Designing a minibinder for a bacterial four-helix bundle protein

Target sequence: MEKTEYIFDFERLEVYQKSLEFLLSIYRITRPLPREYQFSLADQLRRAGLSILNNLAEGSGKLSKKEKAQFYKTSLNSARECVPMLTVLVREKQIVEGTHQTMREEVVHIANMLGRLIAALE

Starting binder sequence: MSLEELLAEHIKKILETFEKYAKEHKGKKAKELKKERKKLQKYFKKMFKEEGFEEAAKKIFNS

All structures and binding outcomes here come from computer prediction, not measurement.

Candidate 1. The way I see it, Tyr21Arg/Leu40Val is a large predicted loss for binding. In the starting design, our first incumbent, Tyr21 on helix 1 hydrogen-bonds to the target's Glu58 and Lys62 and rests against Gly61. Leu40 on helix 2 meets target Tyr16. The variant cannot be placed reliably on the target. Losing the aromatic ring or shortening the leucine could be responsible.

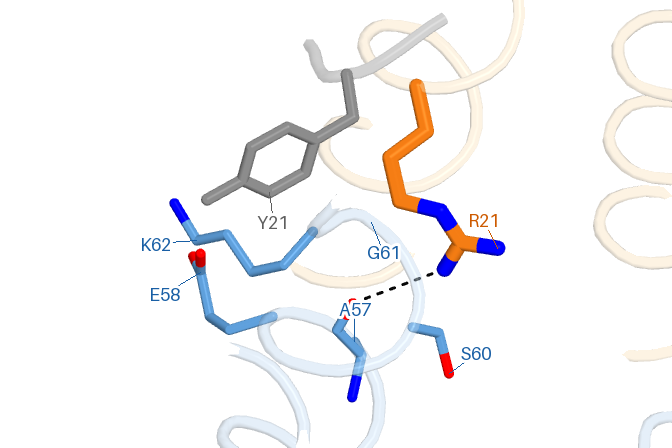
Tyr21Arg beside Glu58, Gly61 and Lys62, with the old side chain gray, the new one orange and target residues blue. The close-ups each come from a single predicted structure, whose polar contacts are dashed; only those that persist from model to model count as bonds in the text.

Candidate 2. The Lys29Phe variant gains a great deal of predicted affinity. On helix 2, Lys29 hydrogen-bonds to the backbone of target Ser60 and touches Leu63, but it also sits near the target's positively charged Lys68. Phenylalanine lies across the target loop at Gly61, Lys62 and Leu63. Removing the repulsion and covering that loop probably outweigh the lost hydrogen bond. This becomes the incumbent.

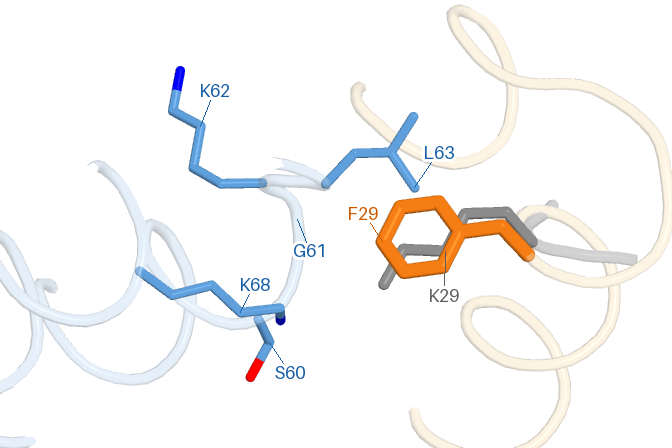
Lys29Phe with target residues Ser60 through Leu63 and Lys68.

Candidate 3. Binding is modelled for Ile14Val, which neither helps nor hurts appreciably. Isoleucine on helix 1 contacts target Leu53, and valine keeps that contact while also touching Asn54. Both are branched and nonpolar, and the extra carbon seems dispensable. The incumbent stays.

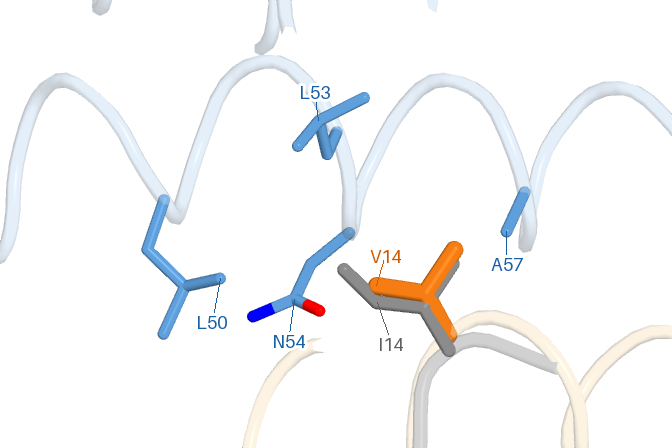
Ile14Val near target Leu53 and Asn54.

Candidate 4. I read Ile11Trp as a large loss for predicted binding. Ile11 on helix 1 sits against target Leu20, whereas tryptophan finds no consistent partner. Further along the helix, the binder's Glu4 loses its salt bridge to target Arg31, and its Leu7 leaves target Tyr27. The bulky ring may not fit, shifting the helix. The mutation is dropped.

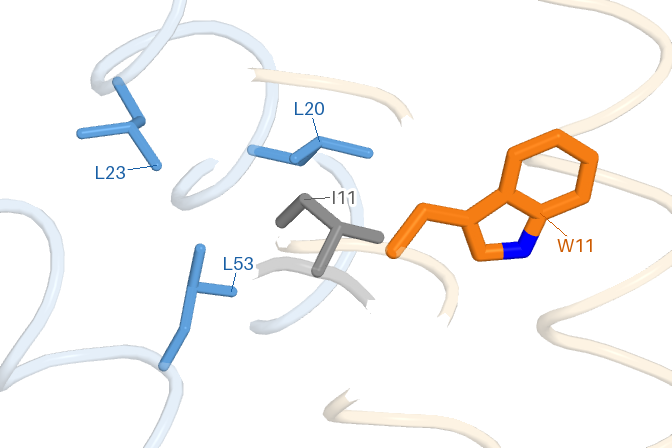
Ile11Trp among target Leu20, Leu23 and Leu53.

Candidate 5. The Phe18Trp variant loses much of its predicted affinity. Phe18 on helix 1 nestles against the target's Tyr16, Ala57 and Ser60. With tryptophan there, no dependable bound arrangement emerges. The likeliest reading is that the site lacks room for a double ring, and the incumbent stands.

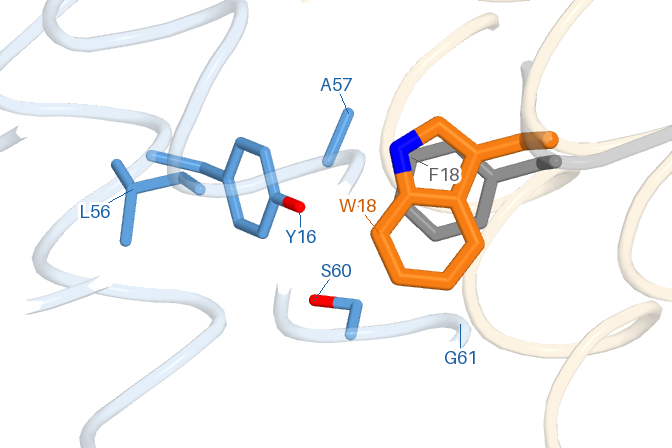
Phe18Trp laid onto the earlier design's pose, near target Tyr16, Ala57 and Ser60.

Candidate 6. Binding is computed for Ile14Val/Phe29Met/Glu32Val, which hurts it badly. Val14 still meets target Leu53, but Met29 fails to hold the loop that phenylalanine covers. Val32 on helix 2 removes a negative charge near target Asp9, yet only grazes that residue and Arg12. Since Ile14Val is harmless alone, suspicion falls on the other two mutations, especially the loss of the ring. None is kept.

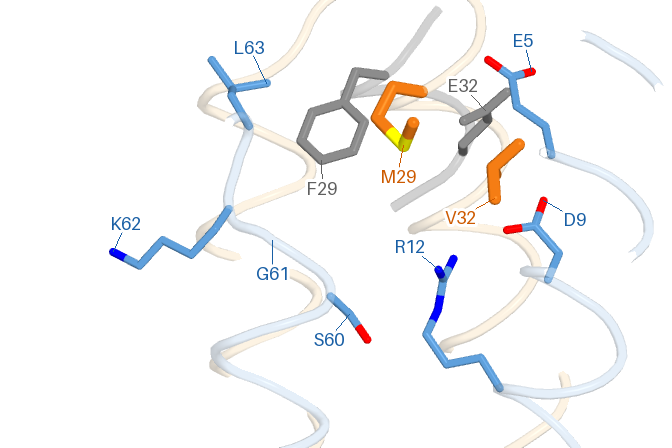
Phe29Met and Glu32Val with target Asp9, Arg12 and Gly61 through Leu63.

Candidate 7. To my eye, Glu36Ile/Glu51Asp is a predicted loss for binding. Both positions are on helix 2. Residue 36 trades a salt bridge with target Arg12 for contact with Tyr16. Asp51 keeps the salt bridge to target Arg28 but, being one carbon shorter, gives up glutamate's contact with Leu24. The binder's Phe18, Phe29 and Leu40 also lose some contact. Either mutation could be the cause, and the incumbent remains.

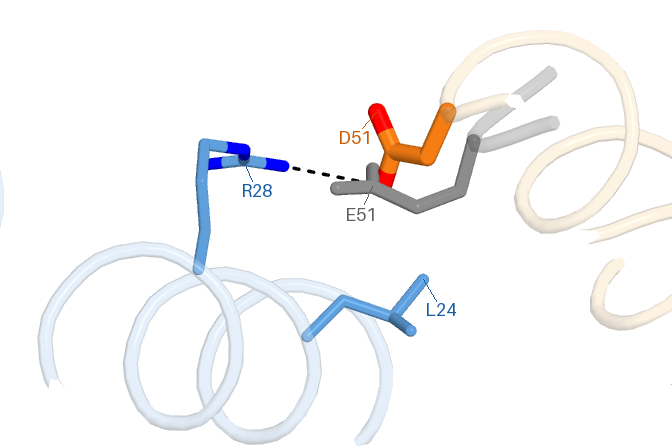
Glu51Asp beside target Leu24 and Arg28.

Candidate 8. The Leu33Ala/Tyr43Trp variant sheds much of its predicted affinity. In the incumbent's helix 2, Leu33 only brushes target Ser60 and Gly61, while Tyr43 lies against Leu13 and Gln17 and hydrogen-bonds to the latter. The variant has no trustworthy placement. Tryptophan lacks the hydroxyl and may crowd the site, though alanine could also weaken the binder's own packing. Both are discarded.

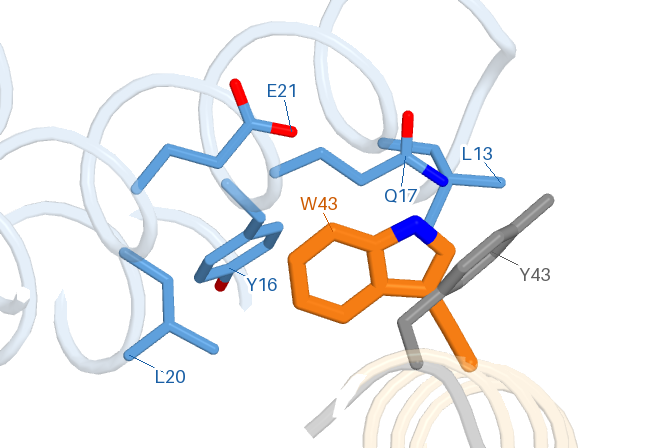
Tyr43Trp near target Leu13, Gln17 and Glu21.

Candidate 9. Binding is modelled for Phe44Tyr, which hurts it severely. Either ring contacts target Leu20 from helix 2. The neighboring binder Tyr43 leaves target Leu13 and gains a hydrogen bond to Glu21, but that also happens in the harmless third candidate, so the contacts do not explain the result. Perhaps the added hydroxyl is costly to bury in nonpolar surroundings. Phenylalanine stays.

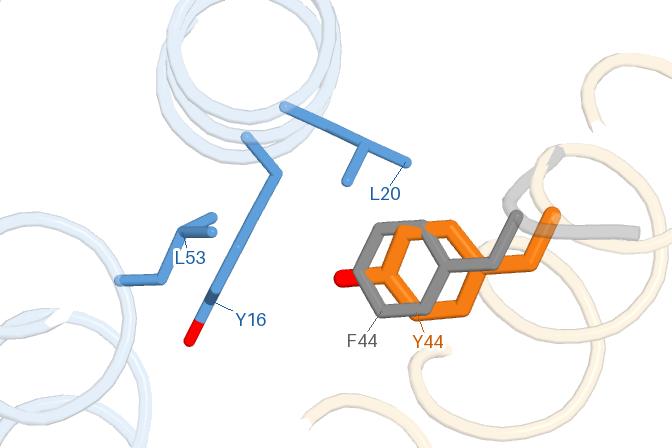
Phe44Tyr with target Tyr16, Leu20 and Leu53.

Candidate 10. As I see it, Leu7Phe/Ile14Glu/Tyr43Ala is a heavy predicted loss for binding. It enlarges the helix 1 leucine that meets target Leu23 and Tyr27, puts a charge where isoleucine meets Leu53, and strips away the tyrosine that engages Leu13 and Gln17. The resulting complex is too uncertain to read. Any of the three could do the damage, and the incumbent holds.

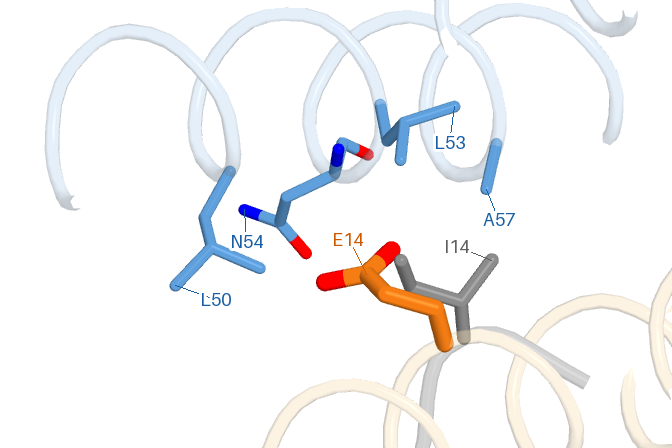
Ile14Glu near target Leu50, Leu53 and Asn54.

Candidate 11. The Leu6Glu/Glu36Met variant gains predicted affinity. Leu6 on helix 1 has no lasting target contact, and glutamate just reaches target Tyr27. Met36 gives up the salt bridge to target Arg12 and settles against Phe8 and Leu13, while the binder's Phe29 picks up target Tyr6. A flexible nonpolar chain may suit this patch, as may a charge at the apparently exposed position 6, but their contributions cannot be separated. This is the new incumbent.

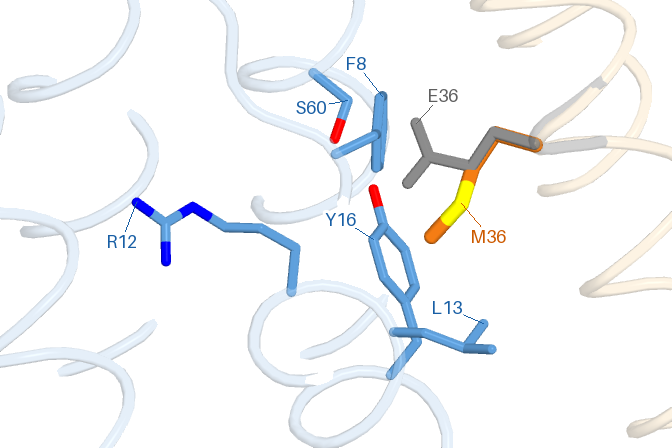
Glu36Met with target Phe8, Arg12 and Leu13.

Candidate 12. Binding is computed for His10Tyr/Ile14Thr/Phe44Met, which hurts it. On helix 1, Tyr10 meets target Leu50 as histidine does, and Thr14 keeps Leu53 while hydrogen-bonding to Asn54. Met44, however, loses hold of target Leu20, as does the binder's Tyr43. Uncovering that leucine plausibly costs more than the hydrogen bond returns, though no single mutation is isolated. All three are dropped.

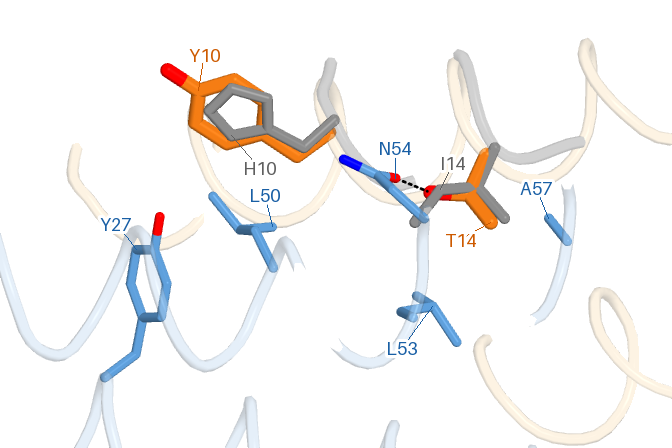
Ile14Thr and His10Tyr near target Leu50, Leu53 and Asn54.

Candidate 13. I take Phe53Val to be a non-event for predicted binding. Phe53, in the loop after helix 2, touches target Leu24, and valine makes no persistent contact. The binder's Phe48 now leans on Leu24 instead, which may compensate. The incumbent is unchanged.

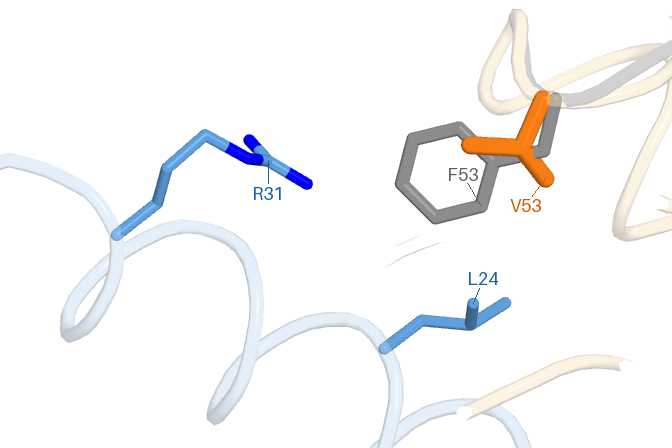
Phe53Val near target Leu24 and Arg31.

Candidate 14. The Phe18Val/Met47Lys/Phe48Leu variant gains predicted affinity. Val18 keeps target Ala57 but lets go of Tyr16 and Ser60. On helix 2, Lys47 retains methionine's contacts with target Leu20 and Glu21, though not Leu24, and brings a positive charge near the glutamate. Leu48 sits firmly on Leu24, which phenylalanine only skims. The binder's Leu7 also reaches Leu24, and its Phe53 reaches Tyr27. A closer fit around Leu24 and better charge matching may both contribute, and the three go forward together as the incumbent.

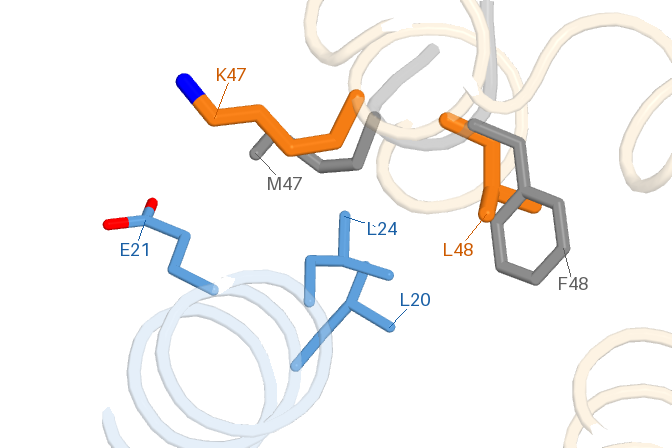
Met47Lys and Phe48Leu with target Leu20, Glu21 and Leu24.

Candidate 15. Binding is modelled for Tyr43Arg/Leu48Ala/Phe53Asn, which hurts it greatly. Arg43 forms a salt bridge with target Glu21 and touches Leu20, replacing tyrosine's hydrogen bond to Glu21 and contact with Gln17. Ala48 falls short of target Leu24, and Asn53 abandons Leu24 and Tyr27, just grazing Arg31. The binder's Glu51 leaves Leu24 too, although its Phe44 moves in. Thinner nonpolar cover here is a likely cause, but the lost tyrosine may also matter. The incumbent stays.

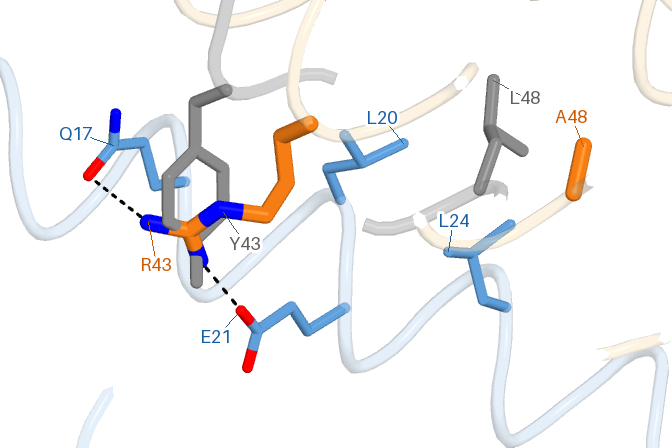
Tyr43Arg and Leu48Ala near target Gln17, Leu20, Glu21 and Leu24.

Candidate 16. The way I see it, His25Asn makes little difference to predicted binding. From the loop between helices 1 and 2, His25 hydrogen-bonds to the backbone of target Gly61 and rests on Leu63. Asparagine makes only glancing contact with either, suggesting that these interactions add little. Histidine is retained.

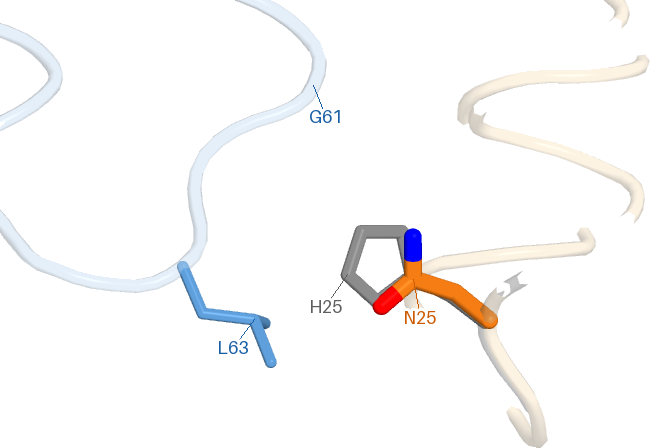
His25Asn beside target Gly61 and Leu63.

Candidate 17. The Ile14Val variant, now made on the current incumbent, keeps its predicted affinity. Valine contacts target Leu53 just as isoleucine does. The site again seems content with either branched side chain, and Ile14 stays.

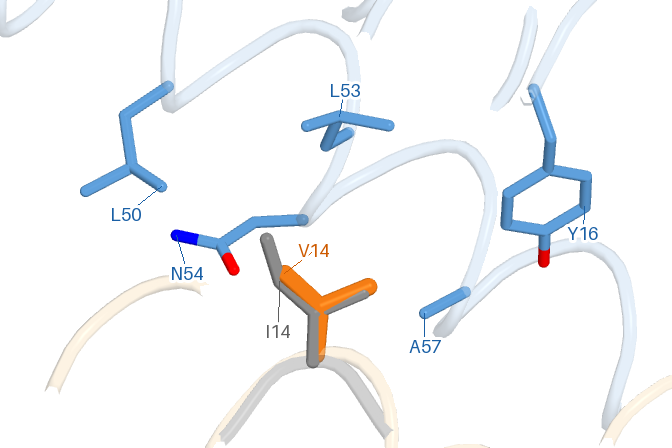
Ile14Val with target Leu50, Leu53, Asn54 and Ala57.

The best design overall is candidate 14, which carries Leu6Glu/Phe18Val/Lys29Phe/Glu36Met/Met47Lys/Phe48Leu. Its interface is modelled with confidence, and its predicted binding is far better than the starting design's.

Final binder sequence: MSLEEELAEHIKKILETVEKYAKEHKGKFAKELKKMRKKLQKYFKKKLKEEGFEEAAKKIFNS

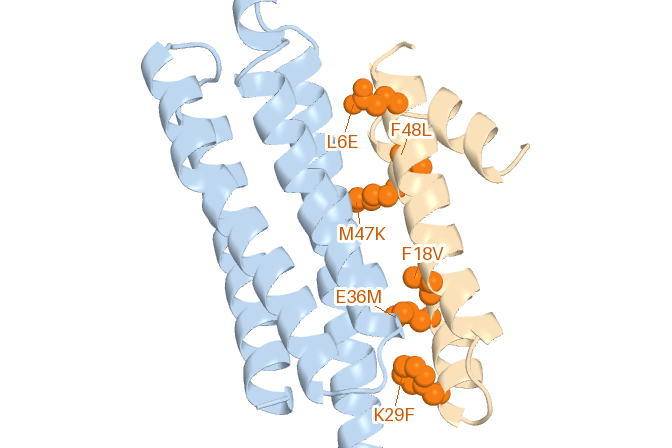
The final complex, with the target pale blue, the binder pale orange and side chains that differ from the start as orange spheres.

What does this target want? The predictions favor two helices that cover its nonpolar surface with closely fitting side chains. On helix 1, binder Leu3 and Leu7 meet target Tyr27, Ile11 meets Leu20, isoleucine or valine at 14 meets Leu53, and Val18 meets Ala57. On helix 2, binder Phe44 covers target Leu20, Leu48 covers Leu24, and Met36 and Leu40 lie against Tyr16 in the final model. The clearest single gain comes from phenylalanine at binder position 29, spread over the target's Gly61 to Leu63 in place of a lysine near Lys68.

Around this core, the favored design pairs binder Glu4 with target Arg31, Glu51 with Arg28, Tyr21 with Glu58 and Lys62, and both Tyr43 and Lys47 with Glu21, though none of these binder residues is tested alone. Binder positions 25 and 53 each tolerate a smaller side chain. The predictions argue against tryptophan at 11 or 18 and tyrosine at 44. More tentatively, because the evidence comes from combined mutations, they discourage replacing the rings at 21, 29 and 43, putting a charge at 14, or thinning the cover over target Leu20 and Leu24.